Student: The target is a phosphopantetheine binding protein from Salinispora: MTPETVLELRELPRHERREALEVIVAEQFRTKLLMEEGEEFPAEISFFDLGCTSLIIADVKEQLEMLLGCPISATVMFNQPTLEQFVNYLADDILRLSAT

The starting antibody Fv, numbered sequentially along each chain, is: VH: EVQLVQSGAEVKKPGASVKVSCKASGYTFTDFMIHWVRQAPGQGLEWIGYILIAHDFTTYRRKFQGRVTMTADTSTSTVYMELSSLRSEDTAVYYCARALDAYSGYDAFAYWGQGTLVTVSS VL: DVQVTQSPSSLSASVGDRVTITCRSSQSLQDSNGKNYLSWYLHKPGKAPQLLIYEASKRLSGVPDRFSGSGSGTDFTLTISSLQPEDFATYYCQQSQSDPLTFGQGTKVEIK

Tutor: All structures and binding effects here are computed by a model rather than measured.

Student: Does the light-chain Q97D mutant gain or lose predicted affinity for the target?

Tutor: It gains predicted affinity and becomes the parent. In CDR-L3, Gln97 rests against target Pro13 and hydrogen-bonds with Arg17 and the backbone of Arg14. Aspartate keeps all this and adds a backbone-to-backbone hydrogen bond with target Arg14. A shorter, acidic side chain may settle more easily beside these arginines.

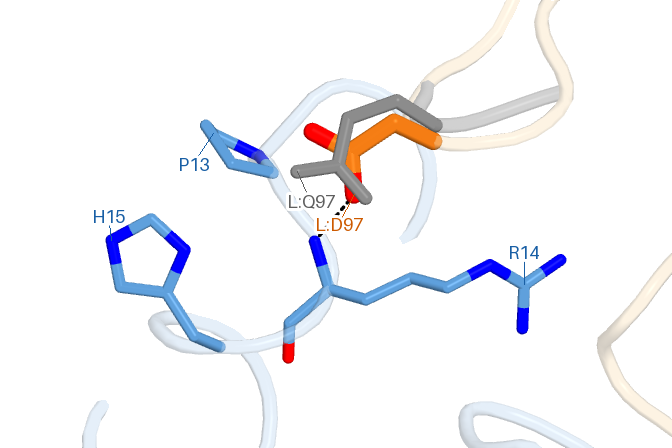
Light-chain Q97D is shown with the old side chain in gray, the new one in orange, and target Pro13, Arg14 and His15 in blue. The close-ups each come from a single predicted structure, whose polar contacts are dashed; some don't hold up in repeat predictions, and the text doesn't count them.

Student: True or false: heavy-chain I53P with light-chain S98F is predicted to bind less tightly than the parent.

Tutor: True, far less tightly. Ile53 in CDR-H2 has no lasting target contact, and Ser98 in CDR-L3 only grazes target residues 10 to 13 and Arg17. The mutant cannot be placed reliably on the target, so its contacts are unknown. Proline might distort its loop, or phenylalanine might crowd the interface.

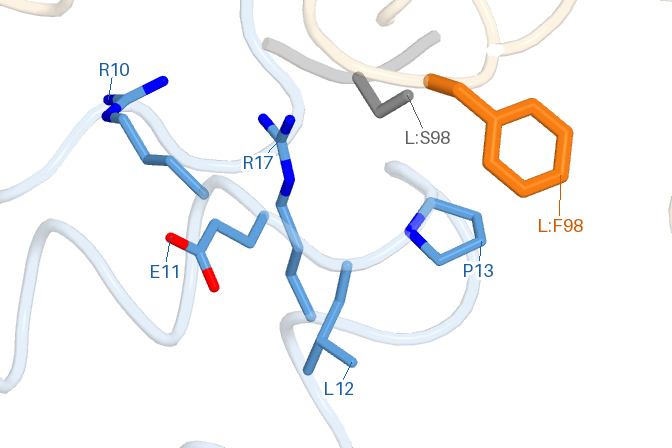
Light-chain S98F is shown with target Arg10 through Pro13 and Arg17.

Student: Is light-chain S32R better, worse or the same as the parent for predicted binding?

Tutor: Much worse. Ser32 in CDR-L1 brushes target His15, and with arginine there is no dependable bound structure. A long, positive side chain may be unwelcome so near target Arg14 and Arg17.

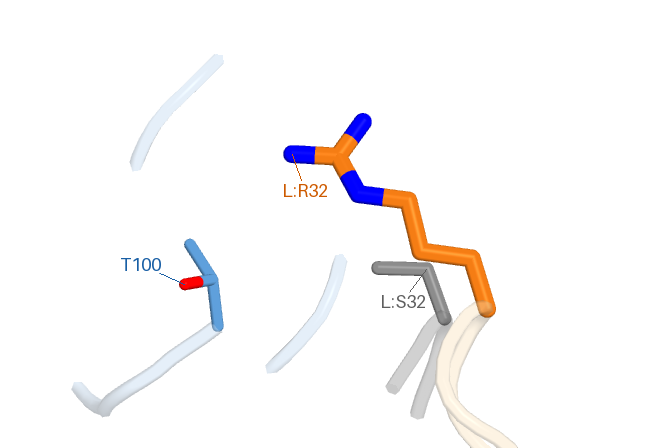
Light-chain S32R is shown with target Thr100.

Student: Does heavy-chain A54K with light-chain S98F gain or lose modelled affinity?

Tutor: It loses a great deal. Ala54 in CDR-H2 lightly touches target Arg96, which could repel a lysine, and the bulky phenylalanine again replaces a small serine. The mutant's placement is uncertain, and either edit could be responsible.

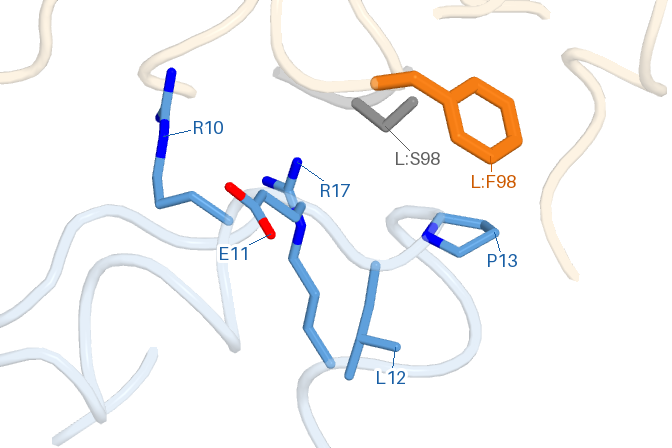
Light-chain S98F is overlaid on the parent's pose, with target Arg10 through Pro13 and Arg17.

Student: True or false: heavy-chain M33D with light-chain S98F weakens predicted binding.

Tutor: True, and greatly. Met33 in CDR-H1 skims target Arg10 and Arg96, so an acid there looks chemically reasonable. Yet no convincing complex forms. Suspicion falls on the recurring S98F, though this pair cannot separate the two edits.

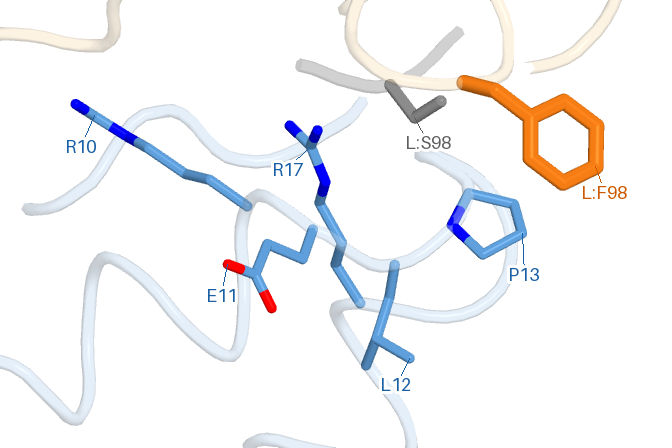
Light-chain S98F appears beside target Arg10 through Pro13 and Arg17.

Student: Is heavy-chain Y106T with light-chain S98F expected to bind better, worse or the same?

Tutor: Far worse. Tyr106 in CDR-H3 has only a glancing contact with target Arg14, and the mutant's contacts are unresolved. Removing the ring might disturb the loop, but S98F again clouds the reading.

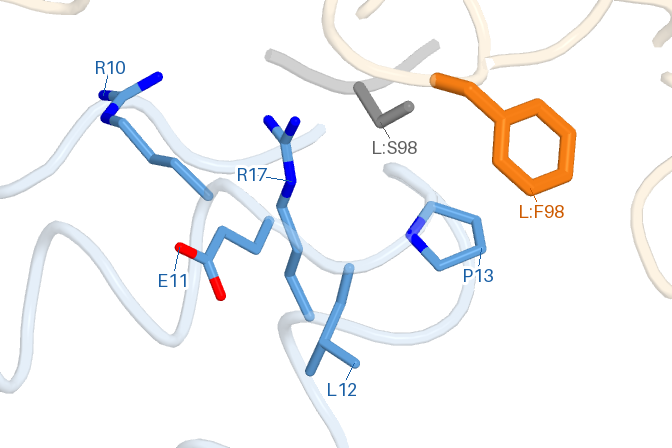
Target Arg10 through Pro13 and Arg17 are drawn with light-chain S98F.

Student: Tell me whether heavy-chain Y103R gains or loses computed affinity.

Tutor: It loses computed affinity. Tyr103 in CDR-H3 lies against target Arg96, and arginine trades that contact for a salt bridge with target Asp93. The new bridge apparently does not make up for lost packing, or for bringing a positive charge near Arg96.

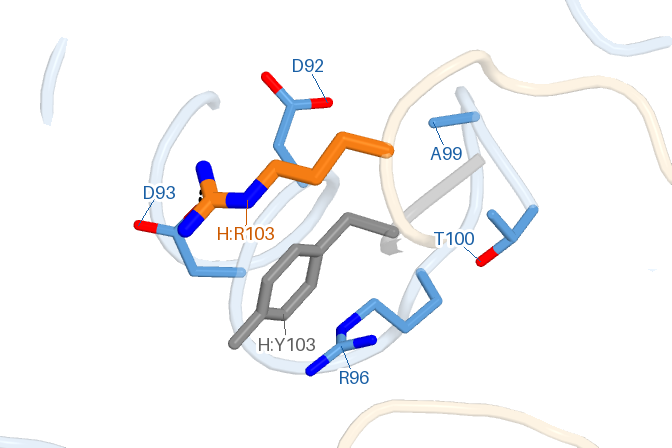
Heavy-chain Y103R is shown with target Asp92, Asp93, Arg96, Ala99 and Thr100.

Student: True or false: heavy-chain L52K with light-chain S98G is modelled to bind less tightly.

Tutor: True, by a wide margin. Leu52 in CDR-H2 presses against target Arg96, where lysine would bring like charges together. Glycine in place of Ser98 could also loosen CDR-L3. Without a trustworthy mutant structure, both ideas remain inferences.

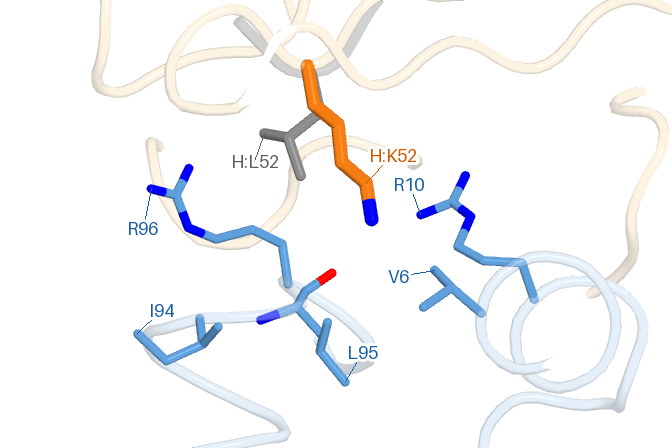
Heavy-chain L52K is overlaid on the parent's pose, with target Val6, Arg10 and Ile94 through Arg96.

Student: How does predicted binding compare with heavy-chain A54K and Y103R plus light-chain S98F?

Tutor: It is far worse, with no settled binding arrangement. Heavy-chain Ala54 and Tyr103 both neighbor target Arg96 in the parent, so the new positive charges may repel it, on top of any crowding from S98F.

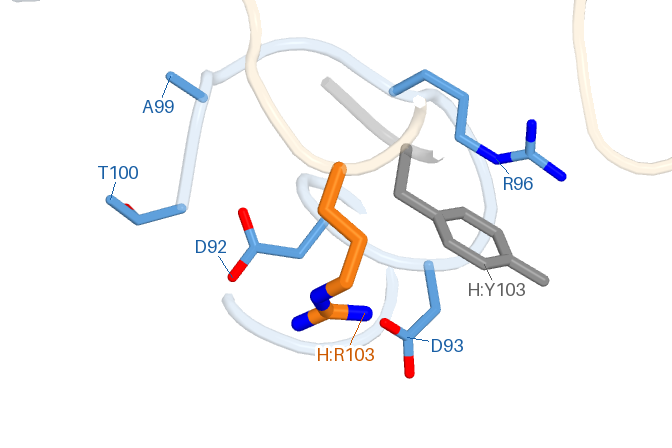
Heavy-chain Y103R is overlaid on the parent's pose, with target residues including Asp93 and Arg96.

Student: Does heavy-chain G105K with light-chain Y37M gain or lose predicted affinity?

Tutor: It loses heavily. Both parent residues hold target Arg14: Gly105 in CDR-H3 through a backbone hydrogen bond, and Tyr37 in CDR-L1 through packing. The new contacts are unclear, but adding a positive charge while removing an aromatic ring plausibly spoils that arginine's niche.

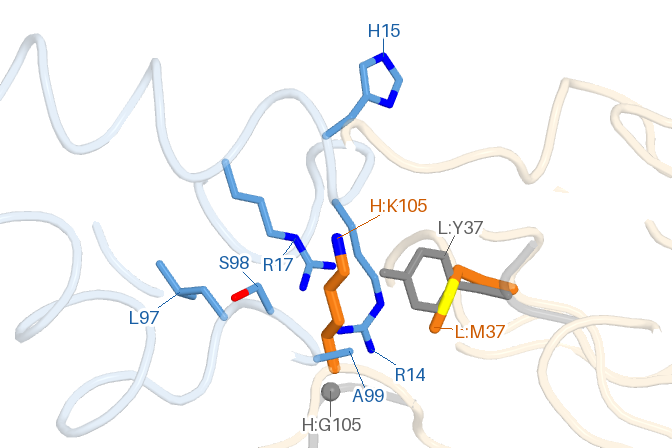
Heavy-chain G105K and light-chain Y37M are overlaid on the parent's pose, with target residues including Arg14, His15 and Ala99.

Student: True or false: heavy-chain L52V with heavy-chain Y103K lowers expected affinity.

Tutor: True, sharply. Leu52 and Tyr103 both lean on target Arg96, and the mutant finds no reliable fit. Lysine may be repelled, echoing arginine at the same position, but valine's share cannot be separated here.

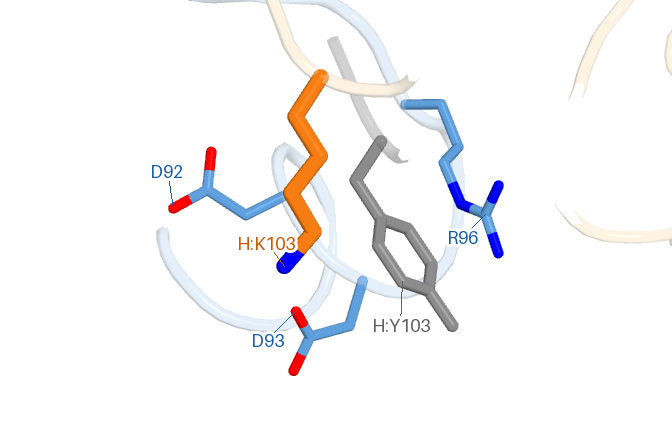
Heavy-chain Y103K is shown with target Asp92, Asp93 and Arg96.

Student: Is heavy-chain G105D with light-chain S98D better, worse or the same for modelled binding?

Tutor: Much worse, with no credible complex to inspect. In the parent, Gly105 bonds to target Arg14, while Ser98 lies near target Glu11 as well as the arginines. An aspartate at light-chain 98 might be repelled by that glutamate, or losing glycine might strain CDR-H3.

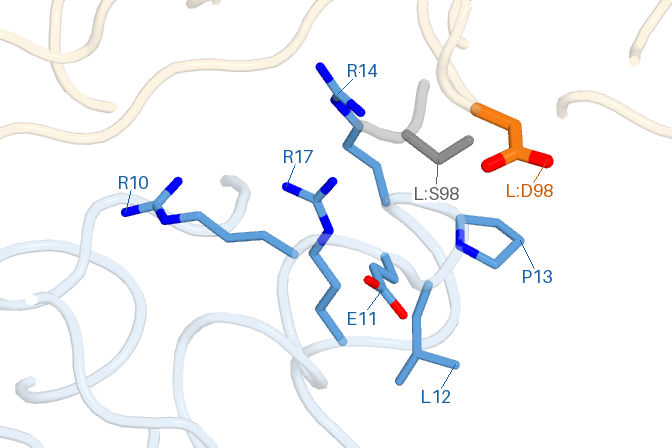
Light-chain S98D is shown with target Arg10 through Arg14 and Arg17.

Student: Do heavy-chain Y50W and F57D with light-chain Y37N raise or lower predicted affinity?

Tutor: They lower it greatly. In CDR-H2, Tyr50 packs and hydrogen-bonds with target Arg10, while Phe57 covers target Thr2, Pro3, Val6, Gly69 and Cys70. Aspartate probably suits that largely nonpolar patch poorly, tryptophan may be too large, and asparagine removes the light-chain ring beside target Arg14. The mutant has no clear placement, and no single edit can be blamed.

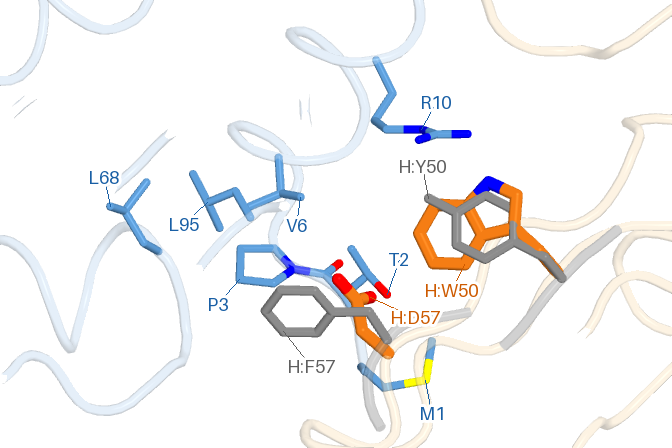
Heavy-chain F57D and Y50W are overlaid on the parent's pose, with target residues including Pro3, Val6, Arg10 and Leu95.

Student: True or false: heavy-chain M33D with light-chain S32D is predicted to bind less tightly.

Tutor: False; it is predicted to bind more tightly, and both edits join Q97D in the parent. Where methionine made only faint contact, heavy-chain Asp33 forms a salt bridge with target Arg96. Light-chain Asp32 just brushes target His15, as serine did. The bridge is the likelier explanation, though neither edit is tested alone.

Nearby, heavy-chain His55 moves its hydrogen bond from the backbone of target Ile94 to that of Asp93 and leaves Cys70. Heavy-chain Phe57 exchanges target Thr2 for Leu95, and heavy-chain Thr59 picks up Thr2.

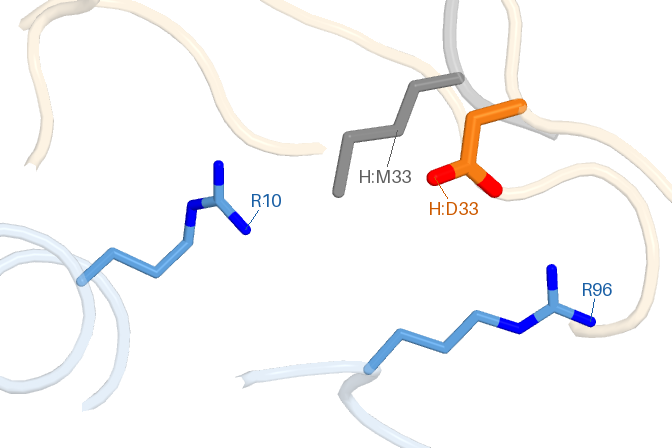
Heavy-chain M33D is shown with target Arg10 and Arg96.

Student: Is heavy-chain L52V with light-chain S98F better, worse or the same as this parent for computed binding?

Tutor: Far worse, and its contacts cannot be trusted. In this parent, Leu52 still meets target Arg96, and Ser98 now sits against target Glu11. Every mutant carrying S98F fares badly whatever accompanies it, which suggests there is too little room for the ring.

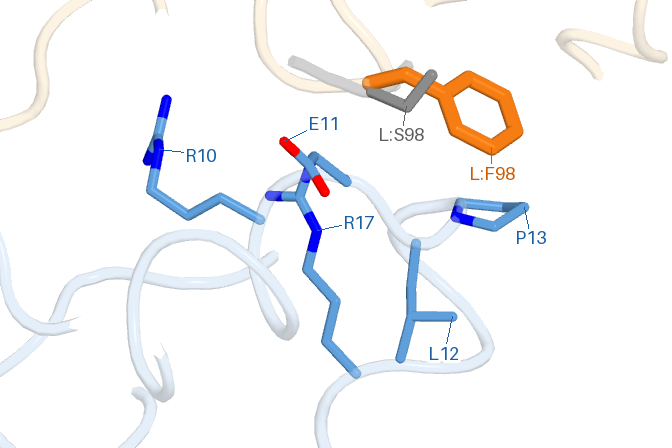
Light-chain S98F is superimposed on the parent's pose beside target Arg10 through Pro13 and Arg17.

Student: Tell me whether heavy-chain Y103L gains or loses predicted affinity.

Tutor: Neither; predicted affinity is about unchanged, so the parent stays. Tyr103 has no persistent target contact in this parent. Leucine reaches target Arg96, and light-chain Asp31 gains contact with target His15, yet these additions bring no clear benefit. The position seems to tolerate an uncharged replacement.

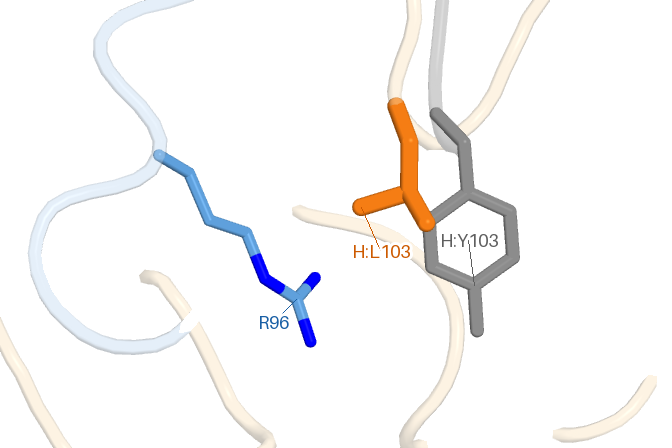
Heavy-chain Y103L is shown with target Arg96.

Student: True or false: heavy-chain G105D alone is expected to bind less tightly than the parent.

Tutor: False; predicted binding is roughly equal, and the edit is not kept. Glycine's backbone hydrogen bond to target Arg14 disappears, and aspartate makes no stable contact, so that bond seems dispensable. This points toward light-chain S98D as the trouble in the earlier pairing, although the parent has since changed.

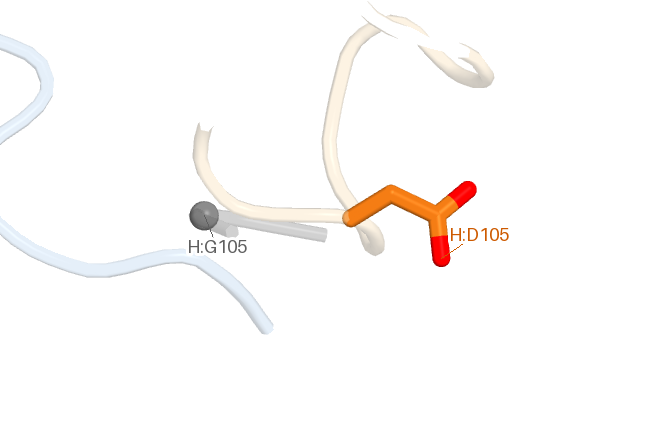
Heavy-chain G105D is shown with the parent overlaid on the mutant's pose.

Student: Are heavy-chain Y50F and L52V with light-chain D32T better, worse or the same for predicted binding?

Tutor: Better, and all three are kept. Phe50 gives up tyrosine's hydrogen bond to target Arg10 but packs against both Arg10 and Arg96. The smaller Val52 still meets target Arg96, and Thr32 rests against target His15, which aspartate only grazed. Elsewhere, heavy-chain His55 gains packing with target Asp93, and heavy-chain Gln65 with target Met1 and Thr2, while light-chain Asp99 loses its packing with target Glu11. A closer overall fit may explain the gain, but the credit belongs to the edits as a group.

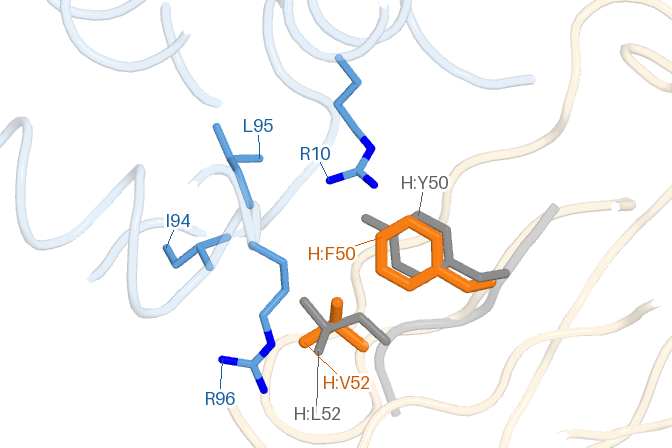
Heavy-chain Y50F and L52V are shown with target Arg10 and Ile94 through Arg96.

Student: Which design is best overall?

Tutor: That last mutant, which is predicted to bind far better than the start. Relative to the start it carries heavy-chain M33D, Y50F and L52V and light-chain S32T and Q97D: VH: EVQLVQSGAEVKKPGASVKVSCKASGYTFTDFDIHWVRQAPGQGLEWIGFIVIAHDFTTYRRKFQGRVTMTADTSTSTVYMELSSLRSEDTAVYYCARALDAYSGYDAFAYWGQGTLVTVSS VL: DVQVTQSPSSLSASVGDRVTITCRSSQSLQDTNGKNYLSWYLHKPGKAPQLLIYEASKRLSGVPDRFSGSGSGTDFTLTISSLQPEDFATYYCQQSDSDPLTFGQGTKVEIK

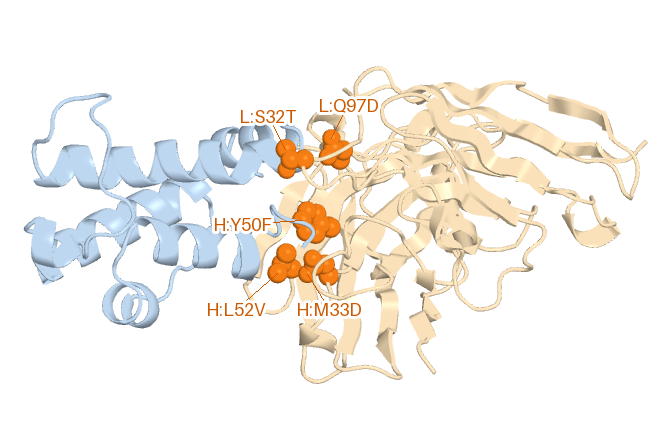
The final complex shows the target in pale blue and the binder in pale orange, with side chains that differ from the start as orange spheres.

Student: What does this target want from a binder?

Tutor: The predictions favor acids and uncharged packing around three target arginines. Arg96 takes a salt bridge from heavy-chain Asp33, with heavy-chain Phe50, Val52 and Tyr106 against it. Arg10 pairs with light-chain Asp99 and also meets heavy-chain Phe50. Arg14 pairs with heavy-chain Asp107, touches heavy-chain Tyr106 and light-chain Tyr37, and hydrogen-bonds with light-chain Ser96 and Asp97.

Around that core, the favored design keeps hydrophobic heavy-chain Phe57 on target Val6, Cys70 and Leu95, and a small residue at light-chain 32 beside target His15. Serine looks safest at light-chain 98, although it is never changed alone.

The predictions disfavor arginine at light-chain 32 and heavy-chain 103, and, less certainly because other edits come along, lysine at heavy-chain 52, 54, 103 and 105. Positive charge does have a place where heavy-chain framework Arg62 bridges target Glu4 and Glu11, but the predictions favor keeping it away from the target's arginines.